The target is a sulfhydryl oxidase from Heterotrichida: MDCGEDICEEAHIPKTIYKGGNEIPCPPSKQSIGRFGWGLLHTIAAHYPDDPSDDWKDKHQRFIHAFSRTFPCKSCGYHFHQMIKEKPPKLENREQISVWTCEMHNEINAMLNKPVFPCTLESLDLRWRKGKPPCTATINNL

The starting nanobody, numbered sequentially along its chain: QVQLVESGGGLVQPGRSLRLSCAASGYTSSFGYVAWYRQAPGKQRELVASINLLDELKYADSVKGRFTISRDNGKNTVYLQMNSLKPEDTAVYYCNVMPRTYWGQGTQVTVSS

Here is the predicted structure of the unmutated complex.
Amino acid sequence: MDCGEDICEEAHIPKTIYKGGNEIPCPPSKQSIGRFGWGLLHTIAAHYPDDPSDDWKDKHQRFIHAFSRTFPCKSCGYHFHQMIKEKPPKLENREQISVWTCEMHNEINAMLNKPVFPCTLESLDLRWRKGKPPCTATINNL
Amino acid sequence: QVQLVESGGGLVQPGRSLRLSCAASGYTSSFGYVAWYRQAPGKQRELVASINLLDELKYADSVKGRFTISRDNGKNTVYLQMNSLKPEDTAVYYCNVMPRTYWGQGTQVTVSS
């Protein structure tokens, strides 16, 4: 998995393989797909209910499990899956899943020689839910 | 329940070689991160070599070209080949693995001048 996005500079944006008005980005690198994967998981956690139904908890448990097993980075997905078996997702409320996701991400970052992120709800909401200027595009309106 | 057992340390003359091994028991999956650290008397523990989750290698400047880290995922074993040993390589060498950060008990390497 890639660096914690809140701490690292944006990775190089790959050049397209076509020139003109309709640029097509290169396929994601292993680093990029890891960054996208963590971005999705953190955003799902940031918008998880404060009081979820049992059905919603079950859906997320199944999703996180399947995600870890189908993730296209073999070593990353394998290790994330093993970690989930030892420390299952905490799905009781938004804070628990947000902190759990952060702790998993930090453990992966440690295995990548990358810095870790503070796992407080305030820090996580700043990074994954609310942002601050100059951030303008969010899914908070959903 | 996970135990790391280091072996291969000892007393050697300068210029000689040693191969350290670190075998894991009670661990049912392969490692995502493996490393060797060392601690000389009166000094802080320092990274010697690592293989990260993406198989990228890292070595301390003082050991580049002389030491080689490797692993055998089938045996859950980590190795450190130490060539051209110097007195300044004298230390207790520790194996470190992740996830869930486990450390071995250490093996002494002494290079007598």

All structures and binding outcomes here were computed, not measured.

The first design was G32→S/P99→F. The binder's G32, in CDR1, only grazed target H79 and M111, while P99 in CDR3 rested on M111. In a word, predicted binding was worse, and by a lot. No reliable pose emerged. Either replacement could have crowded the area around M111, so I couldn't single one out.

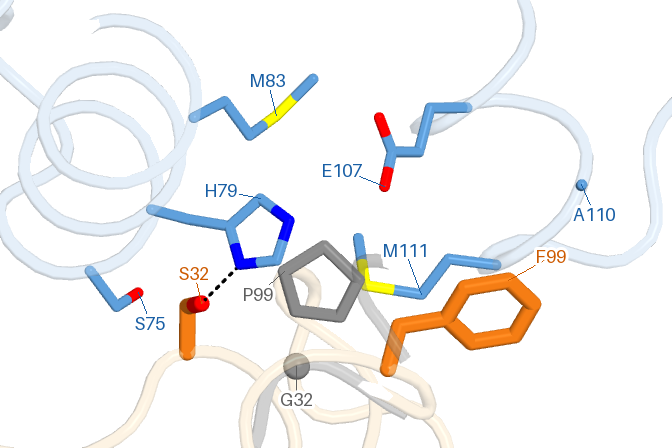
G32→S/P99→F near target H79 and M111, with old side chains gray, new ones orange and target residues blue. These views use one predicted model apiece and draw its polar contacts as dashes; the description keeps to bonds found in a majority of the models.

L54→I/M98→Y changed a CDR2 leucine lying against target L112 and a CDR3 methionine touching target A110 and M111. With this pair, modelled engagement was badly impaired, and the binder could not be placed with confidence. Branching near the backbone at 54 or a rigid ring at 98 may have spoiled the fit.

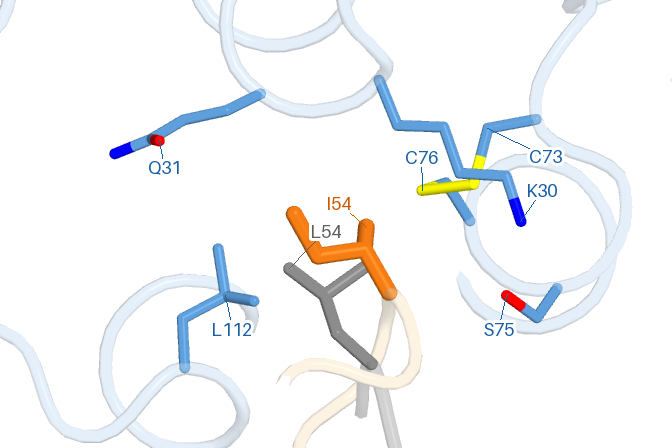
L54→I, with target S75, C76 and L112.

T28→N/S29→L altered CDR1, where T28 had no lasting contact and S29 brushed target Y78 and Q82. The predicted affinity trailed that of the best design so far, still the starting sequence. The pose shifted: N28 and binder F31 met target Y78, but L29 found no stable partner, and binder L53 lost target S75 and C76. The new CDR1 contacts apparently did not make up for the CDR2 losses.

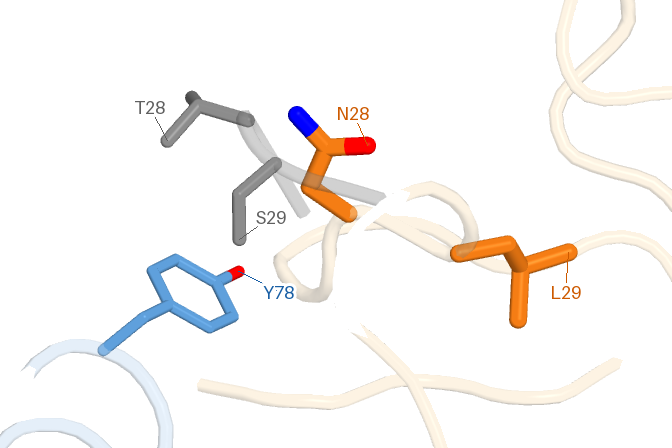
T28→N/S29→L by target Y78, with the old binder superimposed on the new pose.

L53→N replaced a CDR2 leucine nestled among target S75, C76, H79, I108, M111 and L112, with backbone hydrogen bonds to S75 and M111. This variant's predicted grip was far looser, with no dependable pose. Asparagine is close to leucine in size, so the likely problem was burying a polar amide in a largely hydrophobic site.

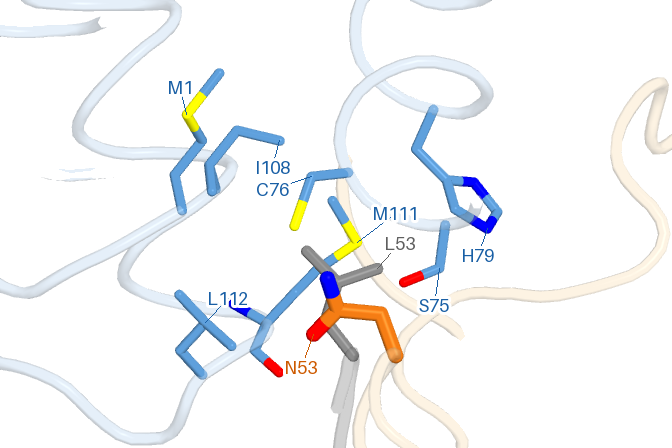
L53→N overlaid on the earlier pose, with target H79, I108, M111 and L112.

P99→R swapped out the proline resting on target M111. When it came to this replacement, computed binding got much worse, and no convincing complex formed. Proline restricts the backbone and offers a compact nonpolar surface, and a long, charged arginine probably gave up both advantages.

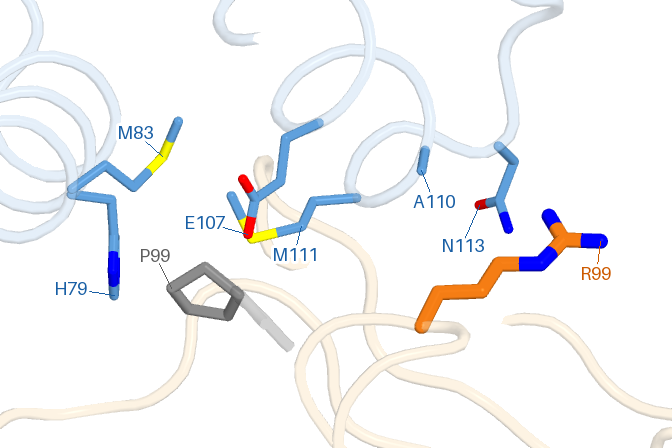
P99→R overlaid on the earlier pose, with target E107, A110 and M111.

R100→Y replaced the CDR3 arginine that touched target E86 and formed a salt bridge with it. My short summary of the prediction: far better. Y100 lay against target M83, E86, K87, M104 and E107, hydrogen bonding to the backbone of M83 and, through its own backbone, to E107. Binder N52 lost touch with target L112, and L53 lost its bond to S75. Covering methionines and the nonpolar stems of charged side chains with a ring was probably worth more than the salt bridge. This became the best design so far.

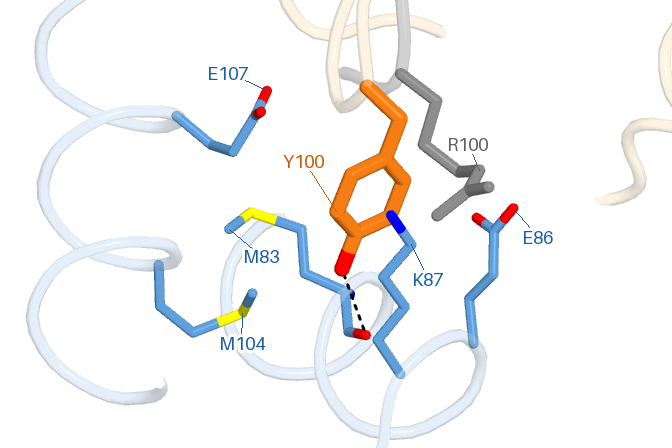
R100→Y, with target M83, E86, K87, M104 and E107.

Y100→L exchanged that tyrosine, which reached from target M83 across to M104 and E107. With leucine there, engagement was predicted to be impaired. L100 still touched M83, E86 and K87 and kept the backbone bond to E107, but it lost the packing on M104 and E107 and the bond to M83. A smaller, branched side chain seemed to cover this patch less well than a ring.

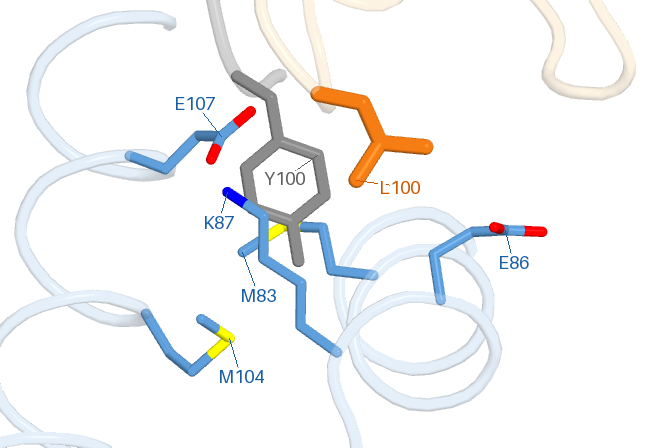
Y100→L, with target M83, K87, M104 and E107.

L53→Y was made with Y100 in place, where L53 contacted target H79, M111 and L112 and shared a backbone hydrogen bond with M111. The expected affinity fell far short of the best design so far, and no trustworthy pose was found. Tyrosine was probably too bulky, or its hydroxyl too polar, for the space leucine filled.

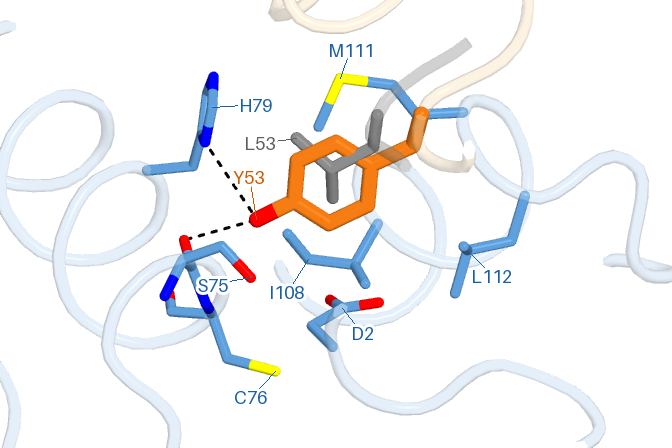
L53→Y, with target H79, I108, M111 and L112.

S29→Q/Y100→F changed a serine now resting on target Q82 and removed the hydroxyl from the tyrosine bonded to target M83. The modelled grip was tighter than before. Q29 hydrogen bonded to target E86 and the backbones of Q82 and M83, while binder T28 and S30 gained bonds to target E86 and Y78, respectively. F100 kept most of the ring's contacts but lost M104 and the M83 bond. Glutamine's longer reach plausibly helped anchor CDR1, though neither replacement was tested alone. Both were carried forward in the new best design so far.

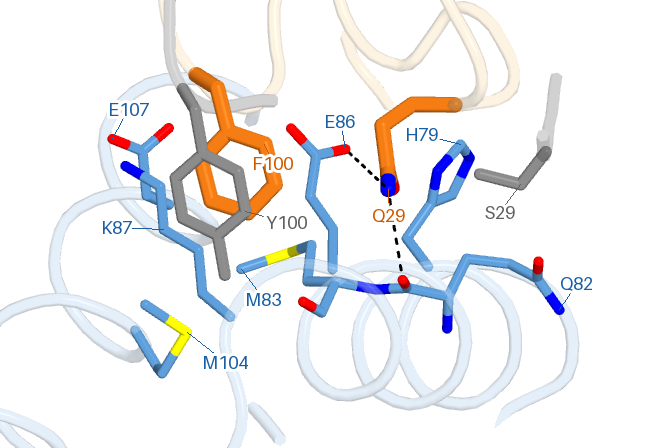
S29→Q/Y100→F, with target Q82, M83, E86 and E107.

L53→R/F100→V altered both the leucine against target H79, M111 and L112 and the ring against target M83, E86, K87 and E107. Here, predicted binding got far worse, with no credible pose. A buried charge at 53, thinner coverage at 100, or both could have been responsible.

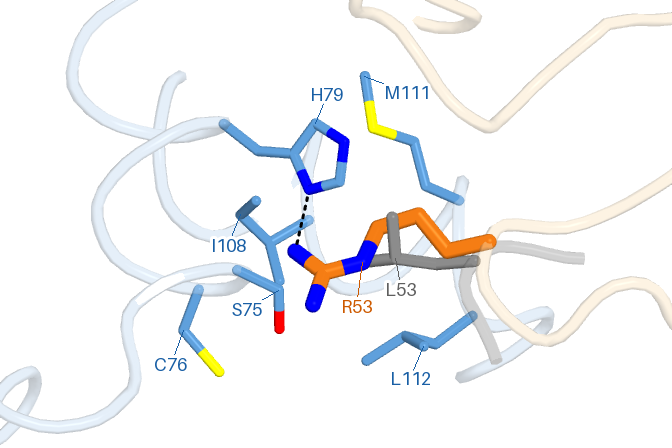
L53→R, with target H79, M111 and L112.

E56→R/F100→G reversed the charge of a CDR2 residue with no persistent target contact and removed the ring lying on target M83 and K87. I'd sum up the computed result as much worse. R56 found no steady partner either, G100 kept only the backbone bond to target E107, and binder Q29 lost its bonds to target Q82 and E86. Losing the ring was the obvious suspect, but the pair did not isolate it.

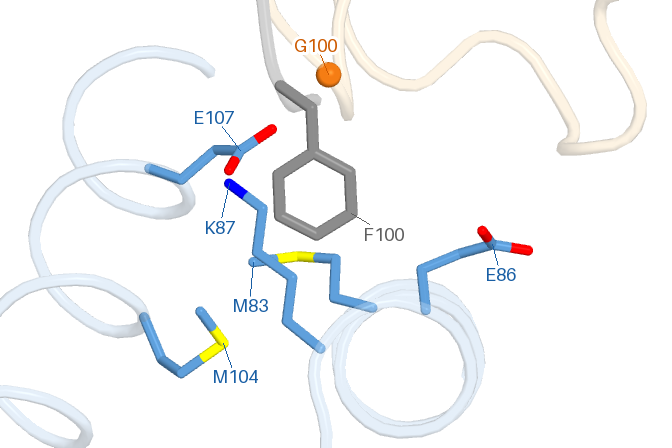
F100→G, with target M83, E86, K87 and E107.

G32→A/Y33→R changed the glycine skimming target H79 and M111 and the neighboring tyrosine leaning on M111. Once the binder took these on, its predicted engagement was severely impaired. A32 pressed on H79 and M111, and R33 kept M111 while hydrogen bonding to target N113. However, binder T28, Q29 and S30 lost their respective bonds to target E86, M83 and Y78. One or both replacements may have nudged CDR1 out of position.

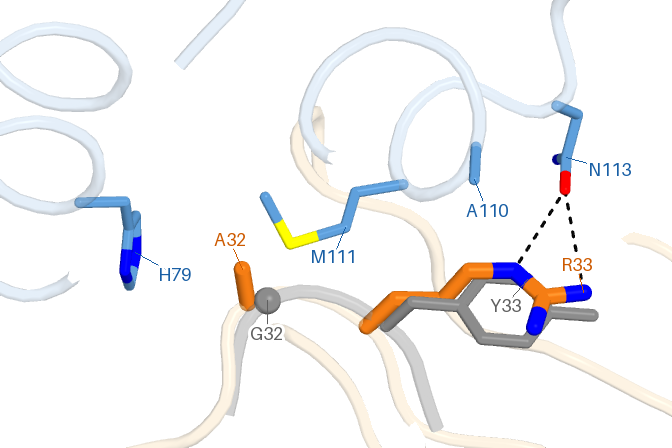
G32→A/Y33→R, with target H79, M111 and N113.

L54→K put a positive charge in place of the leucine touching target L112. The predicted affinity roughly equalled that of the best design so far. K54 still lay against L112, and binder Q29 picked up a contact with target M83. Lysine's hydrocarbon stem could probably stand in for leucine while its charge stayed in solvent. With no clear gain, L54 stayed.

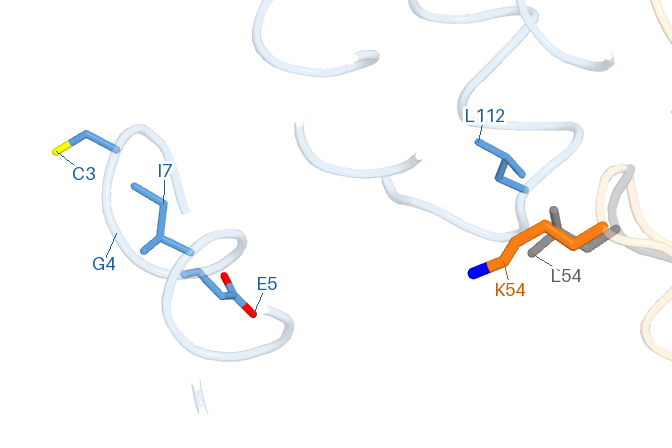
L54→K, with target E5, I7 and L112.

L53→E/F100→Y made the residue against target H79, M111 and L112 acidic and restored the hydroxyl to the ring on target M83. The computed grip was much looser, and the binder had no well-defined pose. Since tyrosine had been accommodated at 100 before, I suspected the cost of burying glutamate at 53.

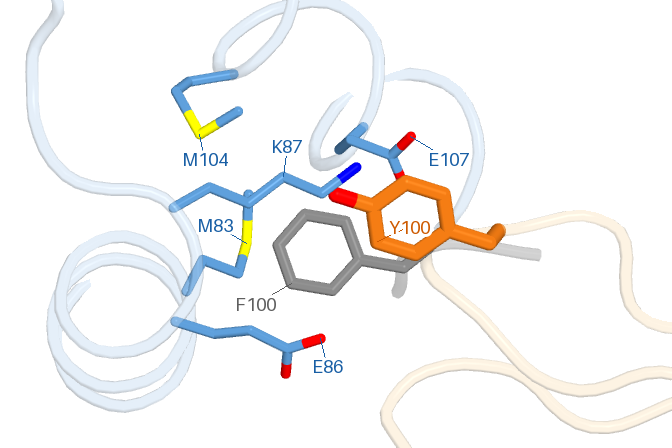
F100→Y overlaid on the earlier pose, with target M83, M104 and E107.

F100→G, this time alone, removed the side chain covering target M83, E86, K87 and E107. As for modelled binding, it got worse. The backbone bond to E107 survived, but the packing vanished, binder Q29 let go of target Q82, and binder T28 lost target E86. The ring therefore seemed to help steady CDR1 too. The drop was smaller than with E56→R included, a difference the contacts did not explain.

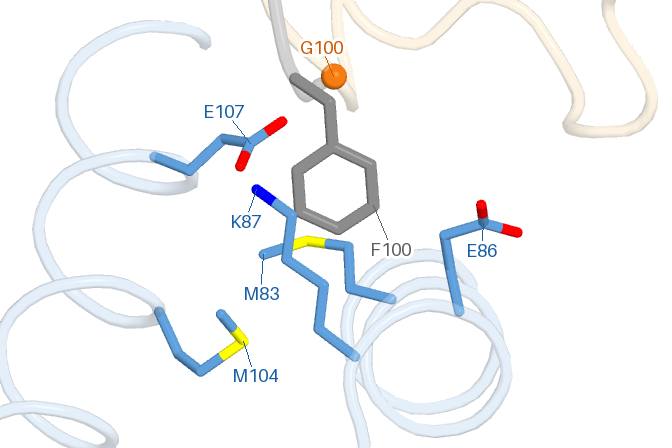
F100→G, with target M83, K87, M104 and E107.

N52→F replaced a CDR2 asparagine that by now hydrogen bonded to target N113. Put briefly, the prediction was far worse, with no reliable placement of the binder. Phenylalanine's side chain cannot make that bond, and its bulk may also have disturbed the binder's adjacent L53.

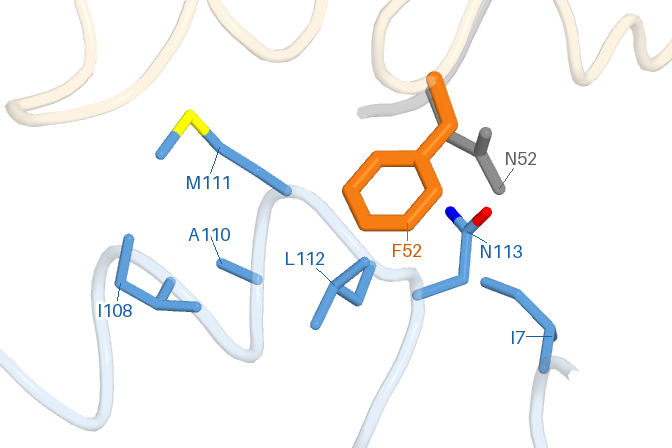
N52→F overlaid on the earlier pose, with target M111, L112 and N113.

The best design overall was S29→Q/R100→F relative to the start, with a confidently modelled interface and far better predicted binding: QVQLVESGGGLVQPGRSLRLSCAASGYTQSFGYVAWYRQAPGKQRELVASINLLDELKYADSVKGRFTISRDNGKNTVYLQMNSLKPEDTAVYYCNVMPFTYWGQGTQVTVSS

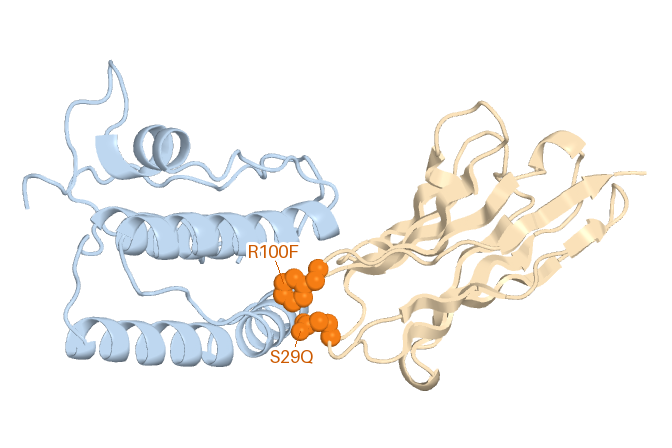
The whole final complex, with the target pale blue, the binder pale orange and the side chains that differ from the start as orange spheres.

For this target, the predictions favor nonpolar coverage of two mostly helical patches, supported by hydrogen bonds. At target H79, M111 and L112, they favor leucine at binder position 53, since every design with a polar, charged or aromatic residue there lost its pose. Around it, they favor keeping compact P99 against target M111 and small, polar N52 by target N113. G32, Y33 and M98 also look safest left alone, although they were only changed in pairs. Position 54 tolerated lysine as well as leucine.

At target M83, E86, K87 and E107, the predictions favor an aromatic ring at binder position 100. Tyrosine beat arginine and leucine, and phenylalanine beat glycine. Alongside phenylalanine, they favor glutamine at 29, which joined T28 and S30 in hydrogen bonding to the target helix running from Y78 to E86. The things to avoid are added bulk or charge close to target M111, a small side chain at 100, and replacements that gain a local contact at the expense of those CDR1 bonds.